# Substitutions in a nanobody designed against an SDR family oxidoreductase

The target is an SDR family NAD(P)-dependent oxidoreductase from Gammaproteobacteria.

Target sequence: MILFGKKDQPSRNAYAVVTGAGSGIGRSFAVELAKRGGSVVCADINLEAAEETVTLLEQQGAKAFAMRCDVGDAEQVNHLAETAEILFGHPVTLVINNA

Starting nanobody, numbered sequentially rather than by an antibody scheme: EVQLVESGGGLVQAGDSLRLSCTASGRTSSFSTRAWFRQAPGKEREFVSVIRLRTGRTDYADSVRGRFSISADSAKNTVYLQMNSLKPEDTAVYYCAVYEFAGRYARYYEGLAAHWGQGTQVTVSS

Here is the predicted structure of the unmutated complex.
Amino acid sequence: MILFGKKDQPSRNAYAVVTGAGSGIGRSFAVELAKRGGSVVCADINLEAAEETVTLLEQQGAKAFAMRCDVGDAEQVNHLAETAEILFGHPVTLVINNA
Amino acid sequence: EVQLVESGGGLVQAGDSLRLSCTASGRTSSFSTRAWFRQAPGKEREFVSVIRLRTGRTDYADSVRGRFSISADSAKNTVYLQMNSLKPEDTAVYYCAVYEFAGRYARYYEGLAAHWGQGTQVTVSS
Repeated sequence: MILFGKKDQPSRNAYAVVTGAGSGIGRSFAVELAKRGGSVVCADINLEAAEETVTLLEQQGAKAFAMRCDVGDAEQVNHLAETAEILFGHPVTLVINNA
Repeated sequence: EVQLVESGGGLVQAGDSLRLSCTASGRTSSFSTRAWFRQAPGKEREFVSVIRLRTGRTDYADSVRGRFSISADSAKNTVYLQMNSLKPEDTAVYYCAVYEFAGRYARYYEGLAAHWGQGTQVTVSS
């Protein structure tokens, strides 16, 4: 699922956070964002799964980061957002709330 | 909770070697990256080395590259810092840290560490 916000070509050169990125549709979003020139934080409650996704992105030459996040925990979600901006060195431009 | 315990510090002579250990206990499933930092008297804490546990990939501060080596023993939940060719400027309290993120291009800023150990003193006399 792609969140509204920057709907017109939001996936090109994005600084994106994808939740539920460790498998399934979330992983597919992360891979596609990387193919479109994006930098991606792959978040999942299962950190190992998020790291698997990051390995795929890194094999494409993308700047990607894995992070554990339980989207049911507001403090973890805020921490994810803050950490992502520091890791990017740029504000987040796209959020895919797939979890 | 996560506890980090460093050990292996001590007083050595310039040119000697020393191996530090950092053993983690508690819930470690959220952490994919272990790092060493150090703080000399009157200075800010600085990055020394990092290891990504899943891949074994490592990185080092330029000041220690070629002299220090980080490794992990997953069975013991322990990370080591082998310090060779020690110099007086390596004198510091050495701290172990863990991070909740990993990536090839990650920058392991002090303020992003999730947990810290208590530190172990290394003193290198000339």

All structures and binding outcomes here are computed predictions, and none has been measured.

## R52K, A102L and Y105L

Combining R52K in CDR2 with A102L and Y105L in CDR3 gives a mutant that ranks far lower than the starting design, which remains the template. In the template, R52 forms a salt bridge with target E58, and Y105 rests on target K63 and F65. A102 lies against target E51 while its backbone hydrogen-bonds to that of target A66. The mutant cannot be placed reliably on the target. Leucine may crowd the backbone pairing, but no single substitution can be blamed.

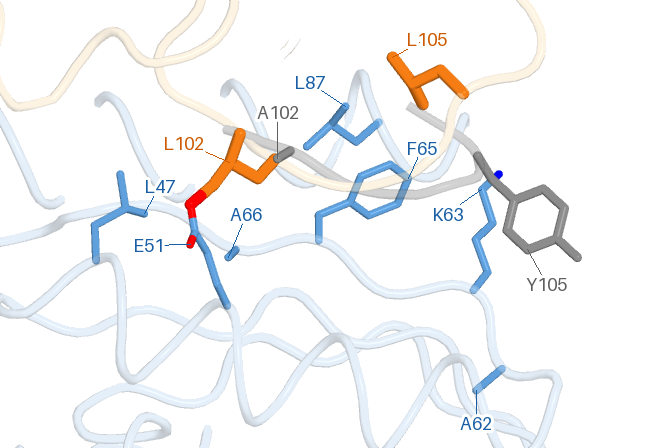
A102L and Y105L, with old side chains in gray, new ones in orange and target residues, including E51, K63, F65 and A66, in blue. These views use one predicted model apiece and draw its polar contacts as dashes; the discussion ignores those that don't recur across predictions.

## R52H

R52H alone is predicted to weaken binding. The salt bridge to target E58 disappears, and histidine only grazes target E51. Shorter and mostly uncharged, it probably cannot replace arginine beside this acidic helix, and R52 is kept.

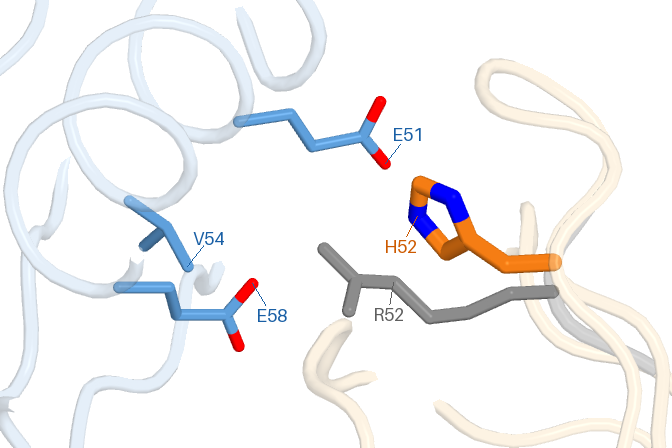
R52H beside target E51, V54 and E58.

## S30K

The CDR1 mutant S30K ranks lower than the template and is set aside. Serine and lysine both make only marginal contact with target L47 and R68, so the contacts do not explain the drop. Repulsion between lysine and target R68 is one possibility.

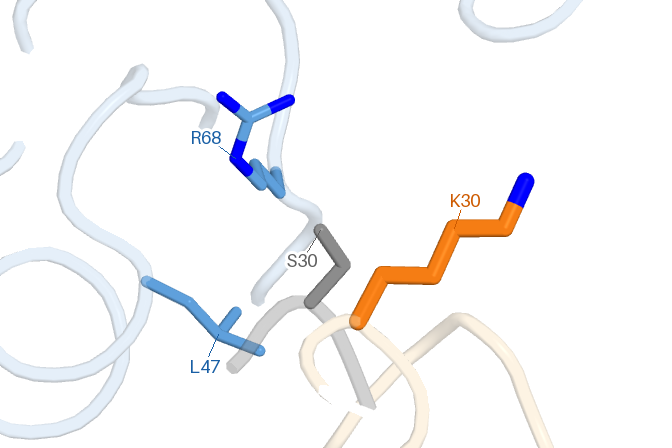
S30K with target L47 and R68.

## R54H, F101I and A102L

Together, R54H, F101I and A102L are predicted to weaken binding greatly. In the template, R54 of CDR2 forms a salt bridge with target E51 and a hydrogen bond with target T55, while F101 of CDR3 sits on target M67 and L87. The mutant has no dependable modelled position and is discarded. This again fits crowding by L102, although losing the aromatic ring or the arginine could also be responsible.

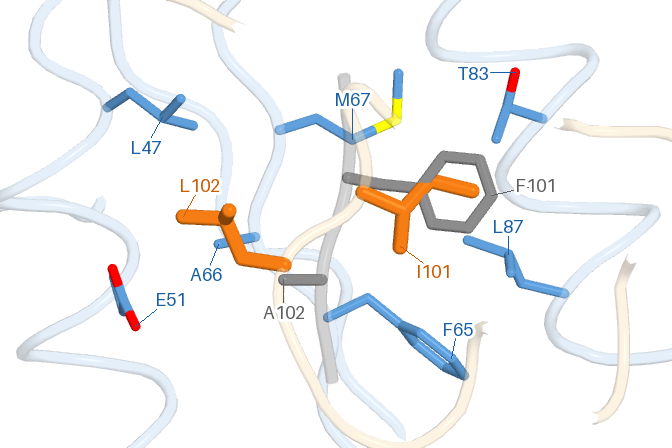
A102L and F101I near target E51, A66, M67 and L87.

## S29Y

S29Y in CDR1 leaves the ranking essentially unchanged. Like serine, tyrosine only brushes target L47, so the added ring appears to find no useful surface. The template retains S29.

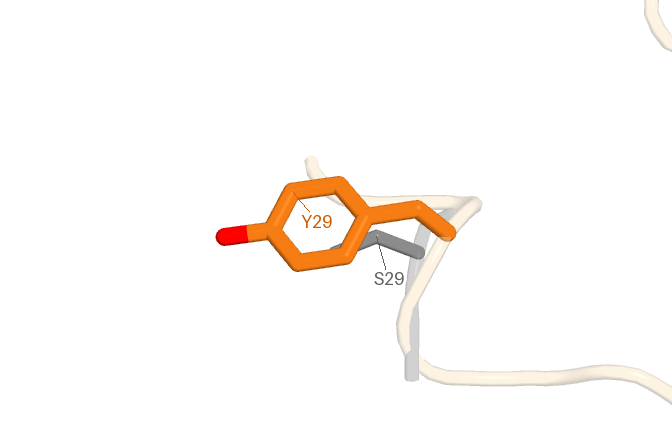
S29Y, with no target residue near enough to be drawn.

## S30H, R52Y and A102G

The mutant carrying S30H, R52Y and A102G ranks far lower and is not kept. H30 gains packing and a hydrogen bond with target R68, but Y52 gives up the salt bridge to target E58. G102 preserves the backbone bond to target A66 while losing alanine's contact with target E51. The missing charge at position 52 plausibly contributes, as with R52H, and glycine may also loosen CDR3.

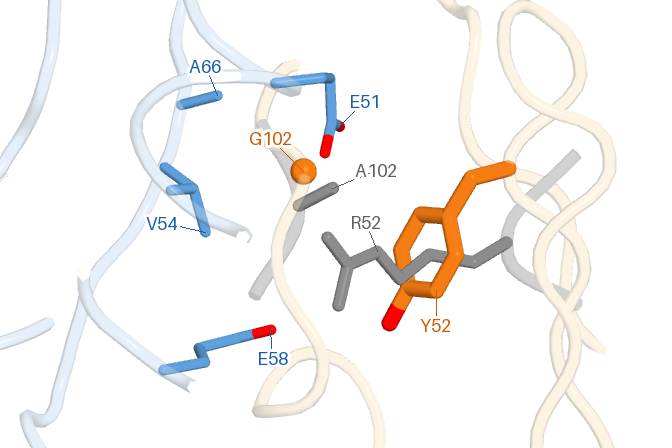
A102G and R52Y with target E51, V54, E58 and A66.

## S30T, G103A and Y105D

S30T, G103A and Y105D are jointly predicted to weaken binding sharply, so the template stands. T30 stays as peripheral as serine, and A103 gains contact with target F65. D105, however, loses tyrosine's packing on target K63 and F65, and binder S32 loses its hydrogen bond to target E51. A short, charged aspartate is probably a poor substitute for a ring beside target F65, though its effect is not isolated.

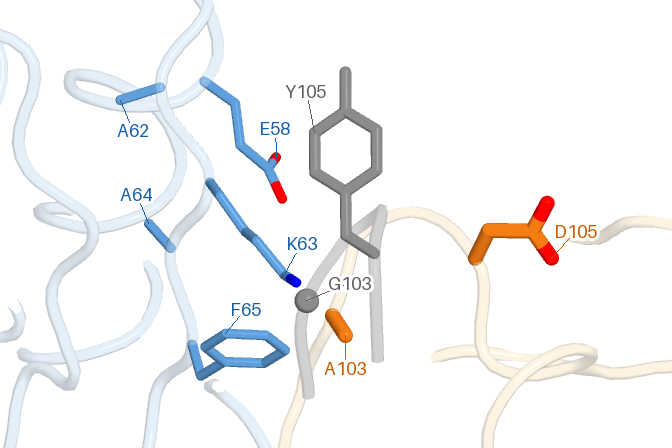
G103A and Y105D near target E58, K63, A64 and F65.

## R54I

R54I is predicted to strengthen binding, and this mutant becomes the template. Arginine's salt bridge to target E51 and hydrogen bond to target T55 give way to isoleucine packing against target L47, E48 and E51. Glutamates have nonpolar carbons beneath their charged tips, and covering this part of the helix may be worth more than exposed polar bonds that compete with water.

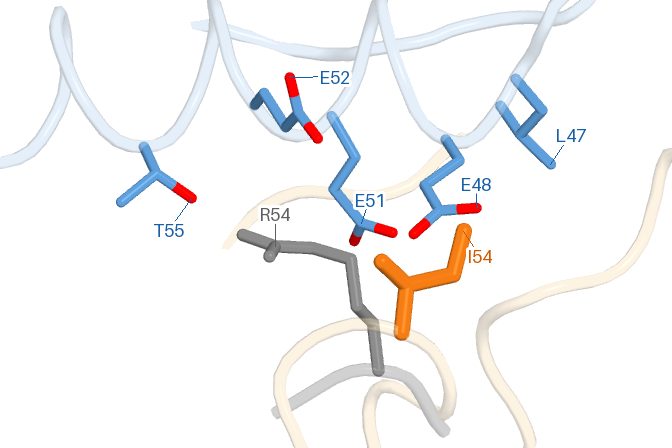
R54I alongside target L47, E48, E51 and T55.

## E100L, G111Q and A113I

With E100L, G111Q and A113I in CDR3, the mutant ranks higher, and all three substitutions enter the template. L100 still lies against target H79, without glutamate's hydrogen bond. Q111 reaches target I86, where glycine made no stable contact, whereas position 113 has no lasting contact before or after. Binder L112 gains packing on target T83 as binder F101 loses it on target M67. Better coverage of the target helix bearing T83 and I86 may explain the gain, which belongs to the set as a whole.

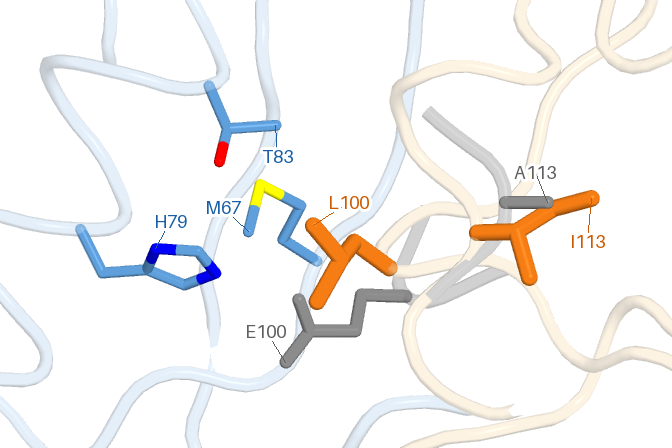
E100L and A113I with target M67, H79 and T83.

## R104H, Q111K and L112F

Introducing R104H, Q111K and L112F makes the design rank far lower, and none is retained. H104 loses arginine's hydrogen bonding and packing with target E58. K111 still touches target I86, and F112 keeps target I86 and L87 but loses target T83. Elsewhere, binder Y109 loses its hold on target L87, and binder S30 its packing on target R68. The cost may come from disturbing several parts of the interface at once.

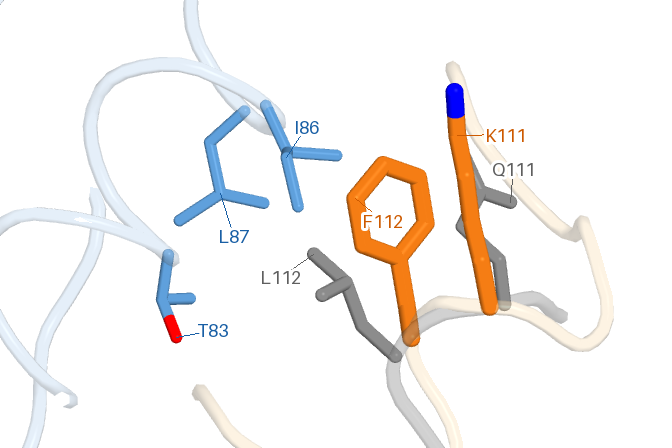
L112F and Q111K beside target T83, I86 and L87.

## S32G, I54M and R104N

Predicted binding stays about level with S32G, I54M and R104N, and the template is unchanged. G32 loses serine's hydrogen bond to target E51, and M54 lies on target E51 and E52 instead of E48 and E51. N104 still hydrogen-bonds to target E58, though without arginine's packing. Binder Y105 gains contact with target F65, while binder R57 loses its salt bridge to target E58. These shifts may offset one another.

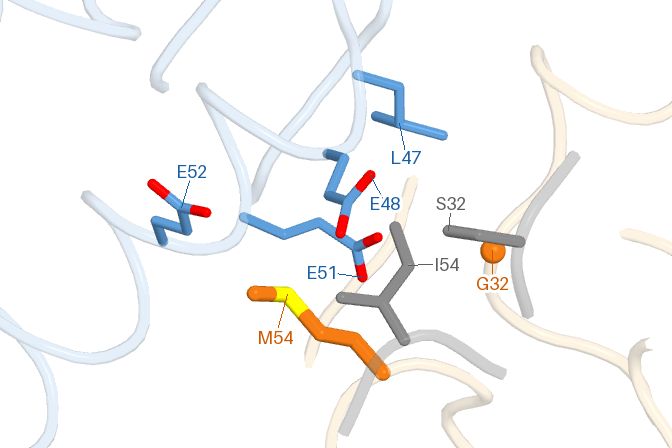
I54M and S32G near target L47, E48, E51 and E52.

## Y109W

Y109W in CDR3 is predicted to weaken binding. Tyrosine rests on target L87 and hydrogen-bonds to its backbone. Tryptophan touches target I86 and L87 but lacks that bond, and binder S30 also loses its packing on target R68. The larger ring apparently cannot make up for a well-placed polar group, and Y109 stays.

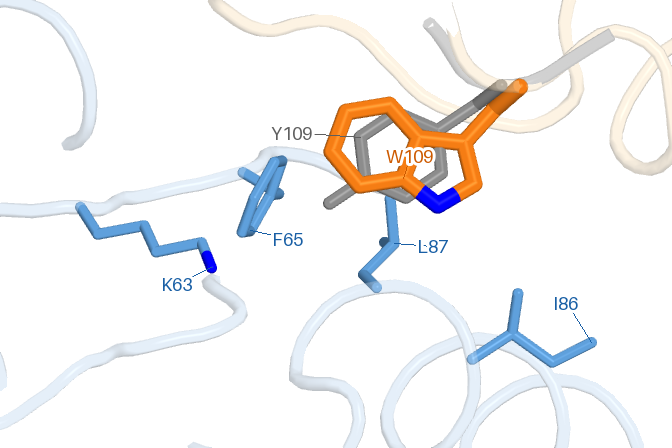
Y109W among target K63, F65, I86 and L87.

## S30G, S32A and Y99F

The combination of S30G and S32A in CDR1 with Y99F in CDR3 ranks higher and becomes the template. A32 trades serine's hydrogen bond to target E51 for nonpolar contact with target L47. G30 gives up packing on target R68, which binder S29 takes over. Position 99 has no persistent target contact in either form. Binder F101 regains target M67, and binder Y109 adds a hydrogen bond to target K63. The loops may settle into a better fit, but the individual contributions are unresolved.

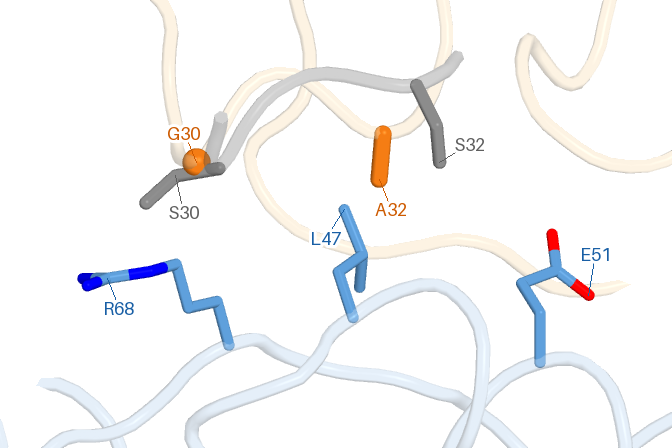
S30G and S32A with target L47, E51 and R68.

## G30S, A32G and I54S

A large loss of predicted binding follows G30S, A32G and I54S, which are not carried forward. S30 recovers packing on target R68 as binder S29 loses it, and G32 scarcely reaches target L47. S54 touches and hydrogen-bonds to target E51 but no longer covers target E48. Binder F101 loses target M67, although binder Y105 gains target F65. Because G32 is tolerated in the earlier mutant containing M54, the loss of nonpolar bulk at position 54 is a plausible contributor.

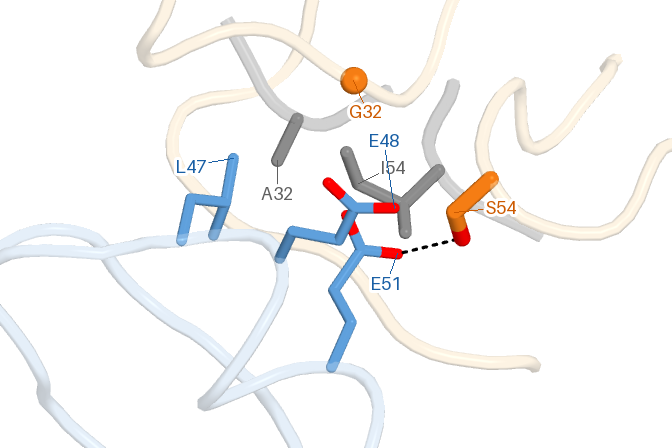
I54S and A32G beside target L47, E48 and E51.

## F101N

On its own, F101N ranks far lower. In the template, the phenyl ring nestles among target F65, M67 and L87, a hydrophobic patch spanning a strand and a helix. With a small, polar asparagine there, no reliable bound arrangement is predicted. F101 therefore appears to be an anchor, and it is retained.

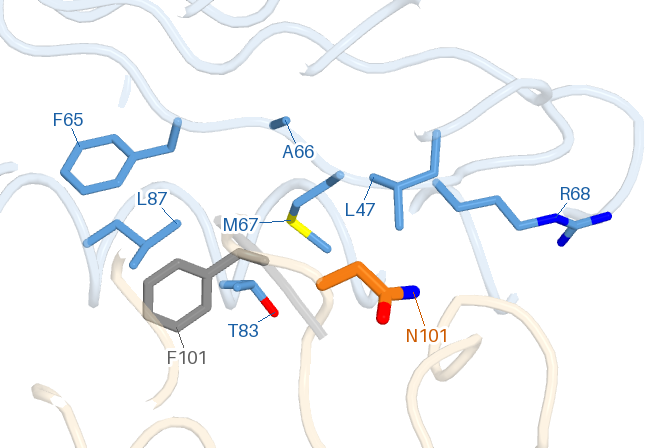
F101N with surrounding target residues, including F65, M67 and L87.

## R57N

R57N in CDR2 is predicted to weaken binding and is not adopted. Asparagine loses the salt bridge to target E58 and finds no stable replacement. Binder I54 and T55 gain contact with target L47 and E51, respectively, but binder S29, A32 and F101 lose their respective packing on target R68, L47 and M67. The arginine may help orient the nanobody as well as supply charge.

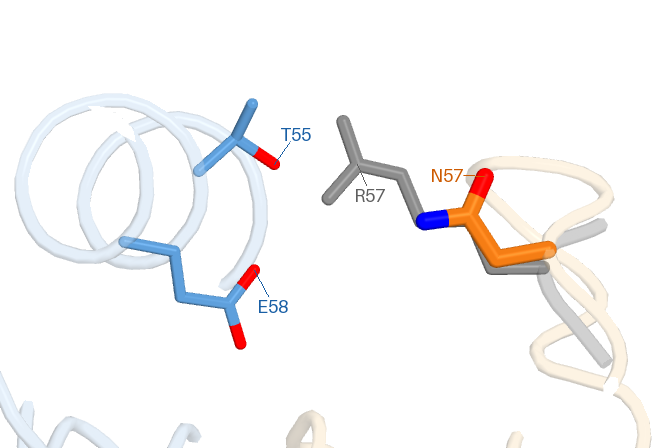
R57N near target T55 and E58.

## The final design and what the predictions favor

The best design carries S30G, S32A, R54I, Y99F, E100L, G111Q and A113I. It ranks far higher than the starting nanobody, and its interface is predicted with confidence.

Final sequence: EVQLVESGGGLVQAGDSLRLSCTASGRTSGFATRAWFRQAPGKEREFVSVIRLITGRTDYADSVRGRFSISADSAKNTVYLQMNSLKPEDTAVYYCAVFLFAGRYARYYEQLIAHWGQGTQVTVSS

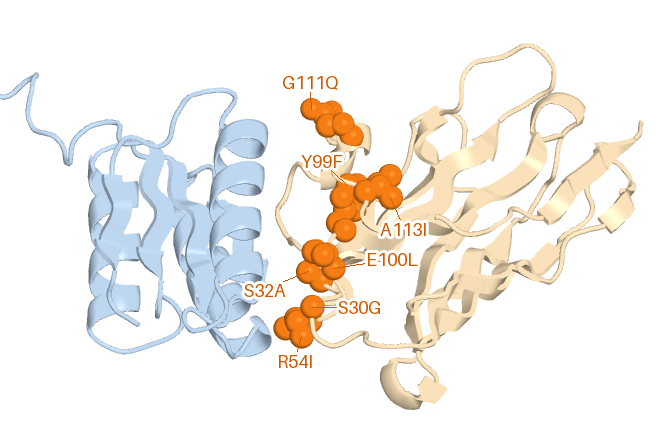
The final complex, with the target in pale blue, the binder in pale orange and side chains that differ from the start as orange spheres.

The predictions favor a hydrophobic center in CDR3, with aromatic F101 on target F65, M67 and L87. Beside it, the small A102 pairs its backbone with target A66. Tyrosine at 109 combines packing with hydrogen bonding, Y105 rests on target K63, and Q111 and L112 cover the helix around target I86.

Along the target's acidic helix, the preferred chemistry depends on position. Arginines at binder positions 52 and 57 are favored for pairing with target E58, and position 104 appears to need a residue that hydrogen-bonds to the same glutamate. Position 54 instead does better with nonpolar isoleucine than with arginine. In CDR1, the best design has small residues at 30 and 32, near target L47 and R68.

The predictions argue against asparagine at 101 or 57, histidine at 52, lysine at 30 and tryptophan at 109. Leucine or glycine at 102, nonaromatic residues at 105 and serine at 54 also look unfavorable, though that evidence comes only from combined substitutions.